Side-chain swaps in a minibinder against a bacterial ABM domain-containing protein

The starting design is an 88-residue helical minibinder that lays its fourth helix against the helices and strands of its target, a bacterial ABM domain-containing protein.

Target sequence: MIAVLFEAMAVTEKKERYFQLAEQLKPLLSDIEGFISIERFQSTTNPDKFISLSWWQDEEAIKKWKKNVQHKLAQNEGKSSIFSSYKINVLTSTREYCSQ

Starting design: SVNFENMTEEQVERMLSEMAELAEEVYRSEKSKERMQAALNEALEAFKQGDYALFGLIFLLFAEVLFMGVLMKDDGKLFDMFEKIWSQ

The two are predicted to dock like this:
Amino acid sequence: MIAVLFEAMAVTEKKERYFQLAEQLKPLLSDIEGFISIERFQSTTNPDKFISLSWWQDEEAIKKWKKNVQHKLAQNEGKSSIFSSYKINVLTSTREYCSQ
Amino acid sequence: SVNFENMTEEQVERMLSEMAELAEEVYRSEKSKERMQAALNEALEAFKQGDYALFGLIFLLFAEVLFMGVLMKDDGKLFDMFEKIWSQ
């Protein structure tokens, strides 16, 4: 099981549109095989910062090219102003502890 | 912040067209393809009207969805297409 953590900056005044668009695009995620869930959050300390946490079934496909994706993103750092406002992390769980 | 005001309409149209092409490889249903096209059309209209905040918002949300689709397809060709869009 894979977590994708997406961090982006959005103008707070567009907050309502951000969540509205996210709901309109959510069915696209359900069309992708392996999608489990997504939830979106706004930072309490930086109101312009939003994150999404999504869960996906396939770990092995990610391992093969995760290194390549992170390397390419590092190479492109500082190039396009469009992409400088967000980050993507693809994560696997090493340990999980749950309360009830 | 993203500097959309320095982009030409031609650059934006090309970038959105490349996103649409990638989306055609990722999504399975015609309904999803229609949702994608509607979102991209809204982004282009926002850019033409100078609403760069709205354009950037639609673009980032759609890029997120595309990335997840490319990730789950695990196809190097699709990754190269996404990276081309991202590096602009």
């Amino acid at each position: 099981m894979i977590a994708v953590l997406f961090e982006a900056m959005a103008v707070t005044e567009k907050k309502e549109r951000y969540f509205q668009l996210a709901e309109q695009l959510k069915p696209l995620l359900s069309d992708i095989e392996g999608f489990i869930s997504i939830e979106r959050f706004q930072s309490t300390t930086n109101p312009d910062k939003f994150i999404s946490l999504s869960w996906w079934q396939d770990e092995e496909a990610i391992k093969k090219w995760k290194k390549n994706v992170q390397h390419k993103l590092a190479q492109n750092e500082g190039k396009s102003s469009i992409f400088s406002s967000y980050k993507i992390n693809v994560l696997t769980s090493t340990r999980e502890y749950c309360s009830q | 912040s993203v500097n959309f005001e320095n982009m030409t309409e031609e650059q934006v149209e090309r970038m959105l067209s490349e996103m649409a092409e990638l989306a055609e490889e990722v999504y399975r249903s015609e309904k999803s393809k229609e949702r994608m096209q509607a979102a991209l059309n809204e982004a282009l209209e926002a850019f033409k009207q100078g609403d760069y905040a709205l354009f950037g918002l639609i673009f980032l949300l759609f890029a997120e969805v595309l990335f997840m689709g490319v990730l789950m397809k695990d196809d190097g060709k699709l990754f190269d297409m996404f990276e081309k869009i991202w590096s602009q």

Helix 4 presents mostly hydrophobic side chains, interrupted by binder E64, which pairs with target R40. Helix 3 lies along target R17, L28 and D31, while helix 5 reaches target W65, K72 and F83. All structures and binding changes reflect a model's prediction of each variant's interface, and none is measured. Each round modifies the parent, the best design so far. Swapped positions are the binder's, and the residues they touch are the target's.

Round 1. The swaps are R to F at position 35, V to I at position 65 and S to Q at position 87. R35 rests on P27 and L28, V65 meets L28 and L29, and S87 has no regular partner. The predicted verdict is detrimental. The model cannot place this variant reliably, so contacts offer no explanation.

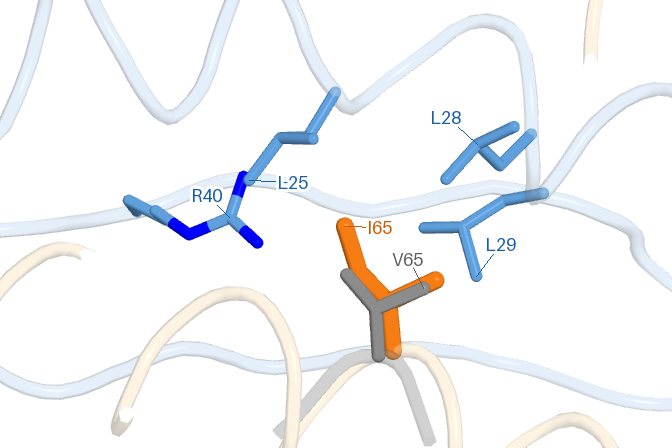
V to I at position 65, old side chain gray and new orange, with target L25, L28, L29 and R40 in blue. Each close-up shows one of several predicted models, with close polar atoms joined by dashes; the text follows the consensus of the predictions, so the two can differ.

Round 2. L to M at position 57 accompanies E to N at position 64. L57 lies against R17, Y18 and L21, while E64 touches F6, pairs with R40 and hydrogen-bonds to S52. If these swaps are introduced, binding is expected to weaken. No dependable structure emerges, but short, neutral asparagine could not preserve the salt bridge, a plausible cost.

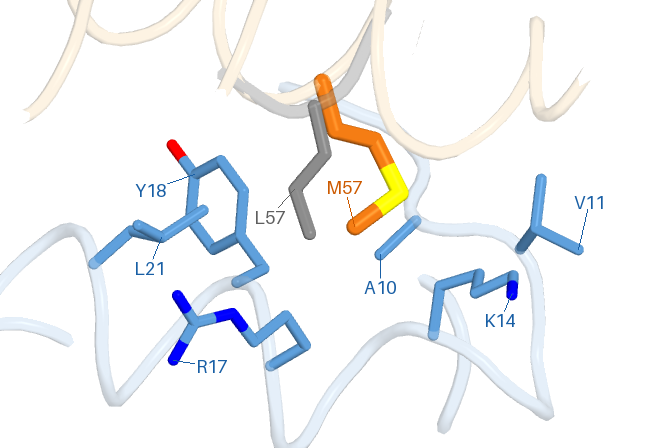
L to M at position 57, with target R17, Y18 and L21.

Round 3. R to L at position 35, over P27 and L28, joins G to E at position 76, which has no lasting contact. With both, the modelled complex is tighter, and this variant becomes the parent. L35 keeps the same partners and E76 stays free. Binder D74 trades its salt bridge with target K64 for a hydrogen bond to the W65 backbone. The contacts single out neither swap.

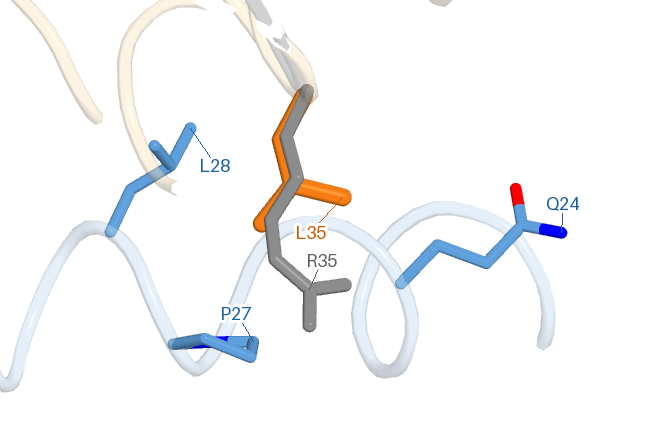
R to L at position 35, with target Q24, P27 and L28.

Round 4. This round combines L to P at position 61, D to G at position 74 and W to M at position 86. L61 touches Y18, L21 and A22, D74 bonds to the K64 and W65 backbone, and W86 meets F6, F83 and Y86. Relative to the parent, the combination lowers predicted affinity. P61 exchanges L21 for L25, G74 only grazes the target, and M86 retains just F83. Proline may distort helix 4, though its effect is not isolated.

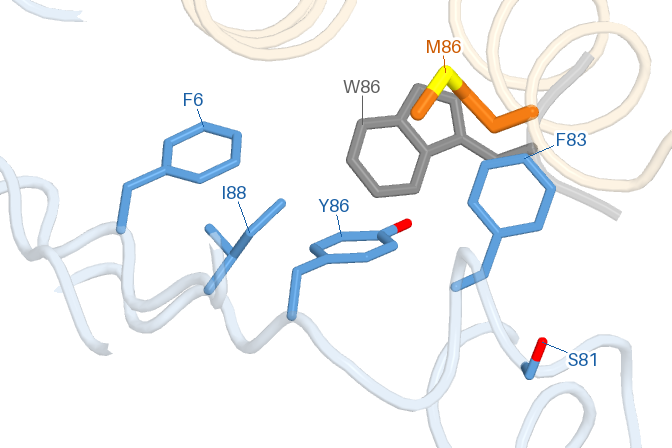
W to M at position 86, with target F6, F83 and Y86.

Round 5. The swaps are V to L at position 2, R to K at position 28 and D to G at position 74. The old residues contact I82, D31 and the A61–W65 stretch, respectively. The model expects binding to hold, and the parent stays. K28 keeps its backbone hydrogen bond to D31, while L2 and G74 make only faint contact, suggesting that the interactions of binder D74 are dispensable.

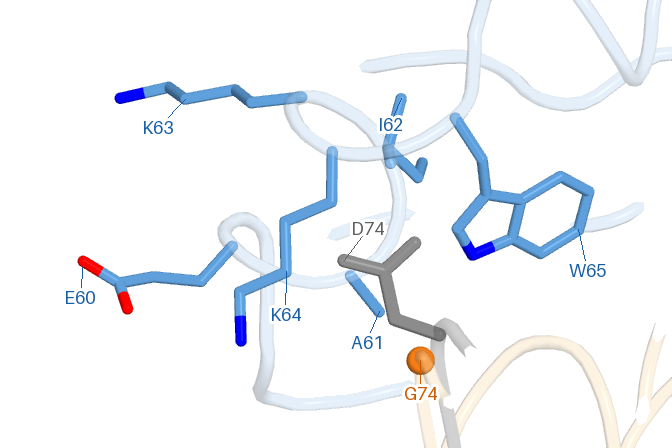
D to G at position 74, with target A61, K64 and W65.

Round 6. S to F at position 32 and E to W at position 42 replace polar partners of D31 and R17. Alongside come F to L at position 62, which skims L25, and W to F at position 86, among F6, F83 and Y86. The computed verdict is strongly detrimental. The binder's placement is uncertain, so blaming the loss of polar partners remains conjecture.

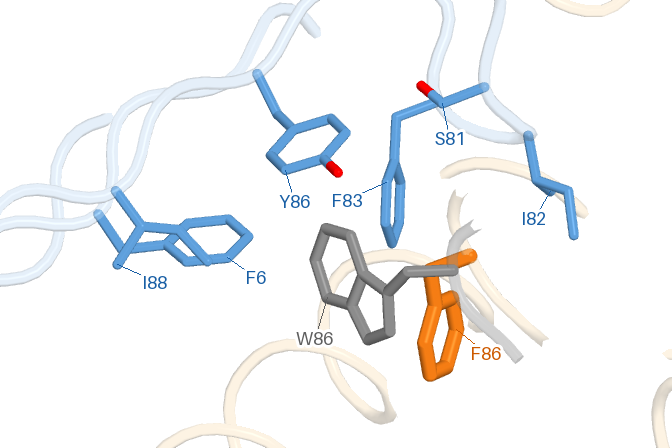
W to F at position 86, with target F6, F83 and Y86.

Round 7. W to M at position 86 is tried alone, replacing a residue that touches F6, F83 and Y86 and bonds through its backbone to S81. If it is introduced, binding is predicted to improve, and the variant becomes the parent. M86 keeps F83 and Y86. Contacts are only lost, so they do not explain the gain, although flexible methionine may fit these rings more easily. The loss in round 4 now points more clearly to proline.

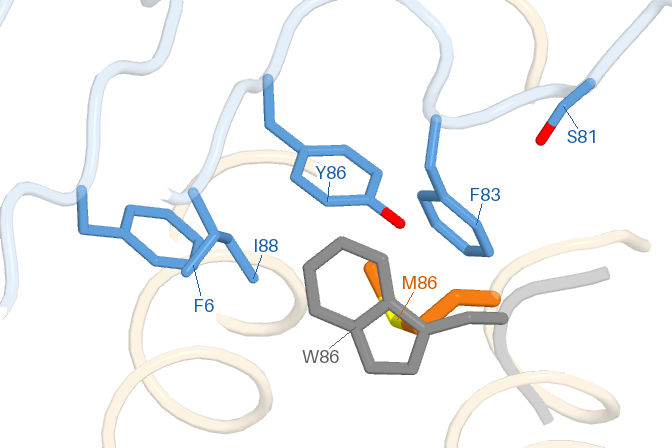
W to M at position 86, with target F6, S81, F83 and Y86.

Round 8. Helix 4 receives L to S at position 61, F to L at position 62, E to Q at position 64 and L to F at position 71. L61 covers Y18 and L21, F62 brushes L25 and L28, E64 pairs with R40, and L71 meets I62, W65 and V90. The modelled complex is weaker. L62 settles on L25 and F71 reaches I2, but S61 loses Y18, and Q64 keeps the S52 bond without the salt bridge. Those losses probably outweigh the added packing.

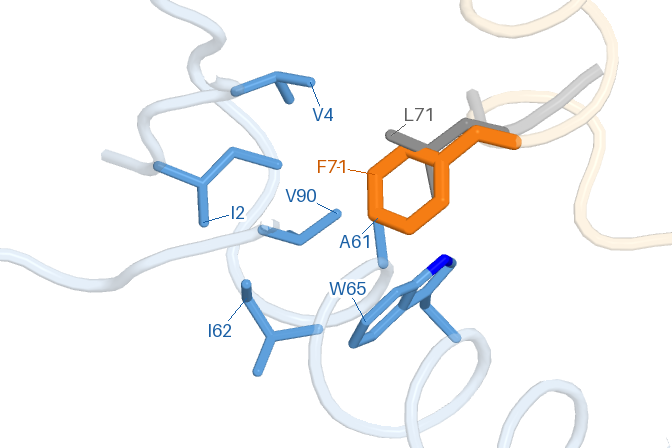
L to F at position 71, with target I2, W65 and V90.

Round 9. The swaps are L to Y at positions 54 and 57, F to L at position 59 and E to A at position 64. L54 skims K14 and R17, L57 touches R17 and Y18, F59 meets F83, and E64 engages R40 and S52. Against the parent, predicted affinity drops sharply. Both tyrosines reach Y18, Y57 bonds to the V11 backbone, and L59 keeps F83. A64 retains only F6, making its missing polar contacts a likely contributor.

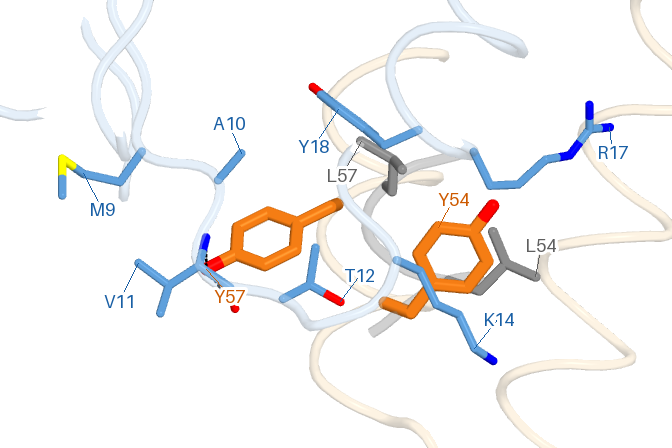
L to Y at positions 54 and 57, with target V11, K14 and Y18.

Round 10. L to R at position 35 comes with L to E at position 54, F to V at position 62 and D to G at position 74. L35 covers P27 and L28, L54 grazes K14 and R17, F62 grazes L25 and L28, and D74 bonds to the K63–W65 backbone. The model expects binding to rise, and all four swaps carry forward. R35 adds a hydrogen bond to the Q24 backbone and E54 forms salt bridges with K14 and R17, while V62 stays marginal and G74 disengages. Placing an acid beside two basic residues plausibly helps, though no swap is isolated.

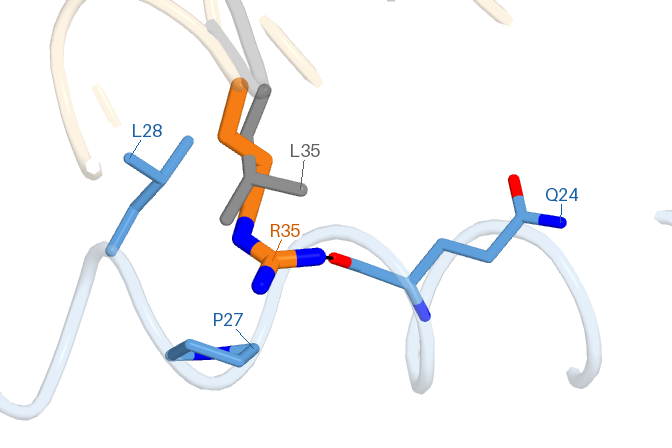
L to R at position 35, with target Q24, P27 and L28.

Round 11. The swaps are V to P at position 2, F to S at position 4 and F to I at position 59. V2 now lacks a regular partner, F4 touches I82 and F83, and F59 touches F83. The predicted verdict is beneficial, making this the parent. P2 remains free, S4 only brushes I82, and I59 spans I82 and F83, with binder M19 also reaching F83. Removing two rings may let this target loop settle more comfortably.

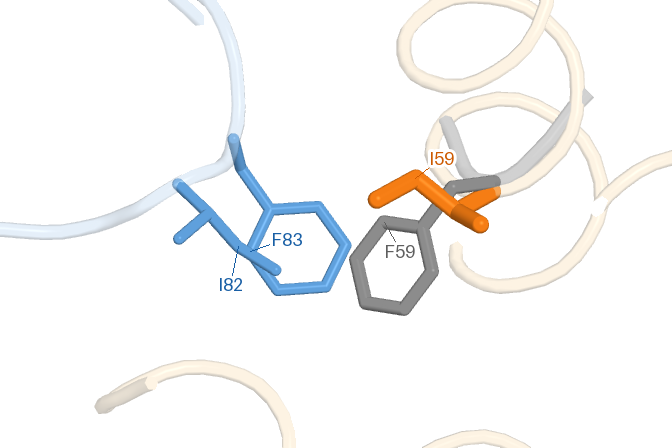
F to I at position 59, with target I82 and F83.

Round 12. This round combines F to Q at position 55, L to D at position 60, F to N at position 79 and D to S at position 80. F55 skims I82, L60 sits on F6, A8 and Y86, F79 meets W65, and D80 pairs with K72. If these are introduced, binding is expected to weaken greatly. Each position loses those partners. Aspartate probably suits the nonpolar strand surface poorly, and the other losses may compound the cost.

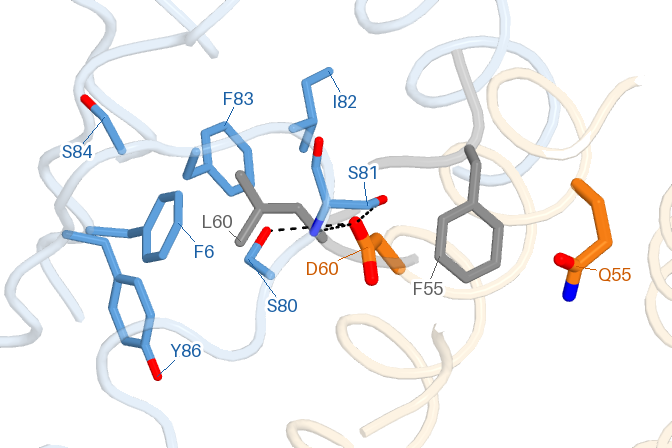
L to D at position 60 and F to Q at position 55, with target F6, I82 and Y86.

Round 13. The swaps are R to K at position 28, A to L at position 53, L to H at position 57 and E to K at position 64. R28 pairs with D31, A53 grazes K14, L57 covers R17, Y18 and L21, and E64 pairs with R40. The modelled complex is far weaker. L53 and H57 find packing around K14, but K28 disengages and K64 keeps only F6. Repulsion between binder K64 and target R40 may contribute.

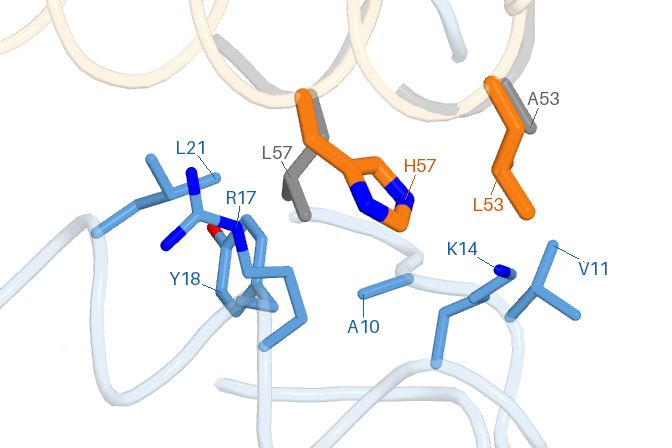
L to H at position 57 and A to L at position 53, with target V11, K14 and Y18.

Round 14. M to W at position 15, against I82 and F83, joins S to W at position 32, which hydrogen-bonds to D31. With the parent as baseline, the pair lowers predicted affinity. W15 keeps only F83, and W32 gives up D31 for a glancing contact with L28. Tryptophan may be too bulky at either site or both.

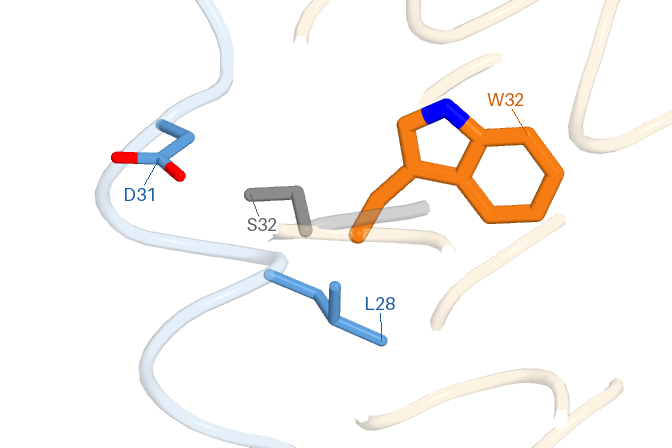
S to W at position 32, with target L28 and D31.

Round 15. E to K at position 64 accompanies E to P at position 83. E64 engages F6, R40 and S52, and E83 rests on K72. The model expects binding to fall steeply. Binder K64 loses both polar partners and P83 makes no lasting contact. Charge reversal is again a likely cause, though proline may also disturb helix 5.

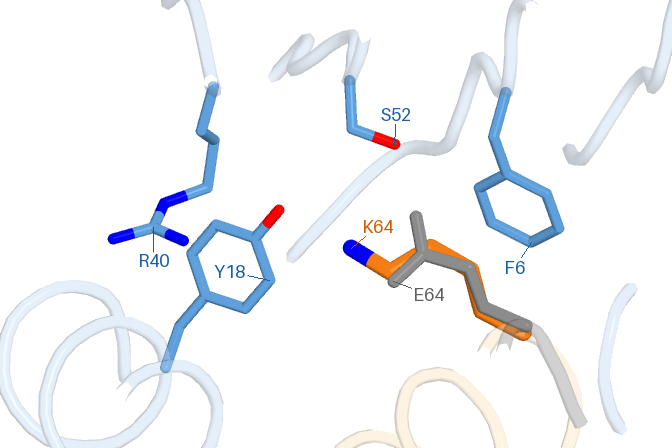
E to K at position 64, with target F6, R40 and S52.

Round 16. The swaps are I to S at position 59, L to Y at position 60, L to D at position 71 and Q to I at position 88. I59 spans I82 and F83, L60 covers F6, A8 and Y86, L71 meets A61, W65 and V90, and Q88 shares a backbone hydrogen bond with I82. The computed verdict is strongly detrimental. Y60 remains well packed and I88 bonds to S81, but S59 nearly lets go and D71 keeps only W65. Polar groups at these two hydrophobic sites are plausible liabilities.

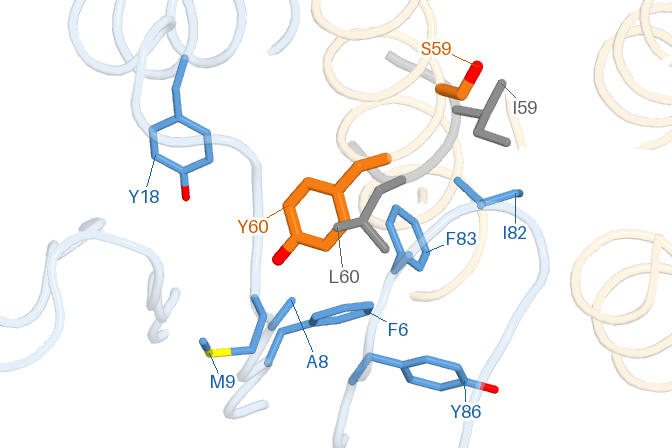
L to Y at position 60 and I to S at position 59, with target F6, A8, I82 and F83.

The best design overall is the round 11 variant, which is predicted to bind far better than the start and has a confidently modelled interface. It differs from the start by carrying P2, S4, E54, I59, V62, G74, E76 and M86.

Final design: SPNSENMTEEQVERMLSEMAELAEEVYRSEKSKERMQAALNEALEAFKQGDYAEFGLIILLVAEVLFMGVLMKGDEKLFDMFEKIMSQ

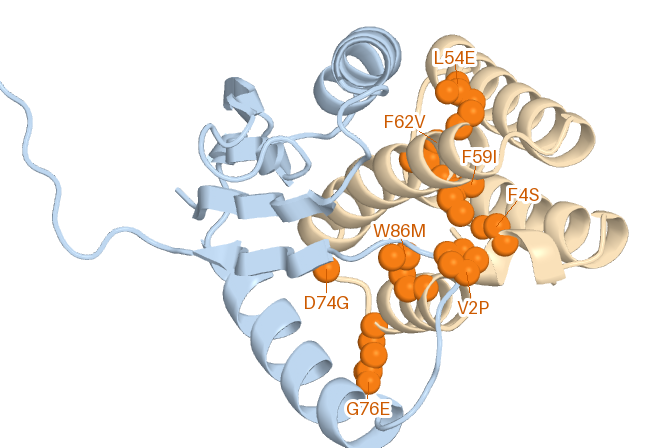
The whole final complex, target pale blue and binder pale orange, with side chains that differ from the start as orange spheres.

The predictions favor a hydrophobic face on binder helix 4: L57 and L61 against target Y18 and L21, I59 against I82 and F83, L60 against F6, A8 and Y86, and F67 and L71 against W65 and V90. At binder position 86 they prefer methionine to tryptophan, the only swap tested alone.

They also favor acids facing the target's basic residues, with binder E64 at R40 and E54 at K14 and R17. Every variant replacing E64 ranks lower, although each includes other swaps. Small, polar binder S32 appears to suit target D31, while position 35 accepts arginine or leucine and position 74 tolerates glycine. Judging from combined swaps, the predictions disfavor losing or reversing the charge at position 64, polar side chains at positions 59, 61 and 71, aspartate at position 60, large rings at position 32, and proline within helices 4 and 5.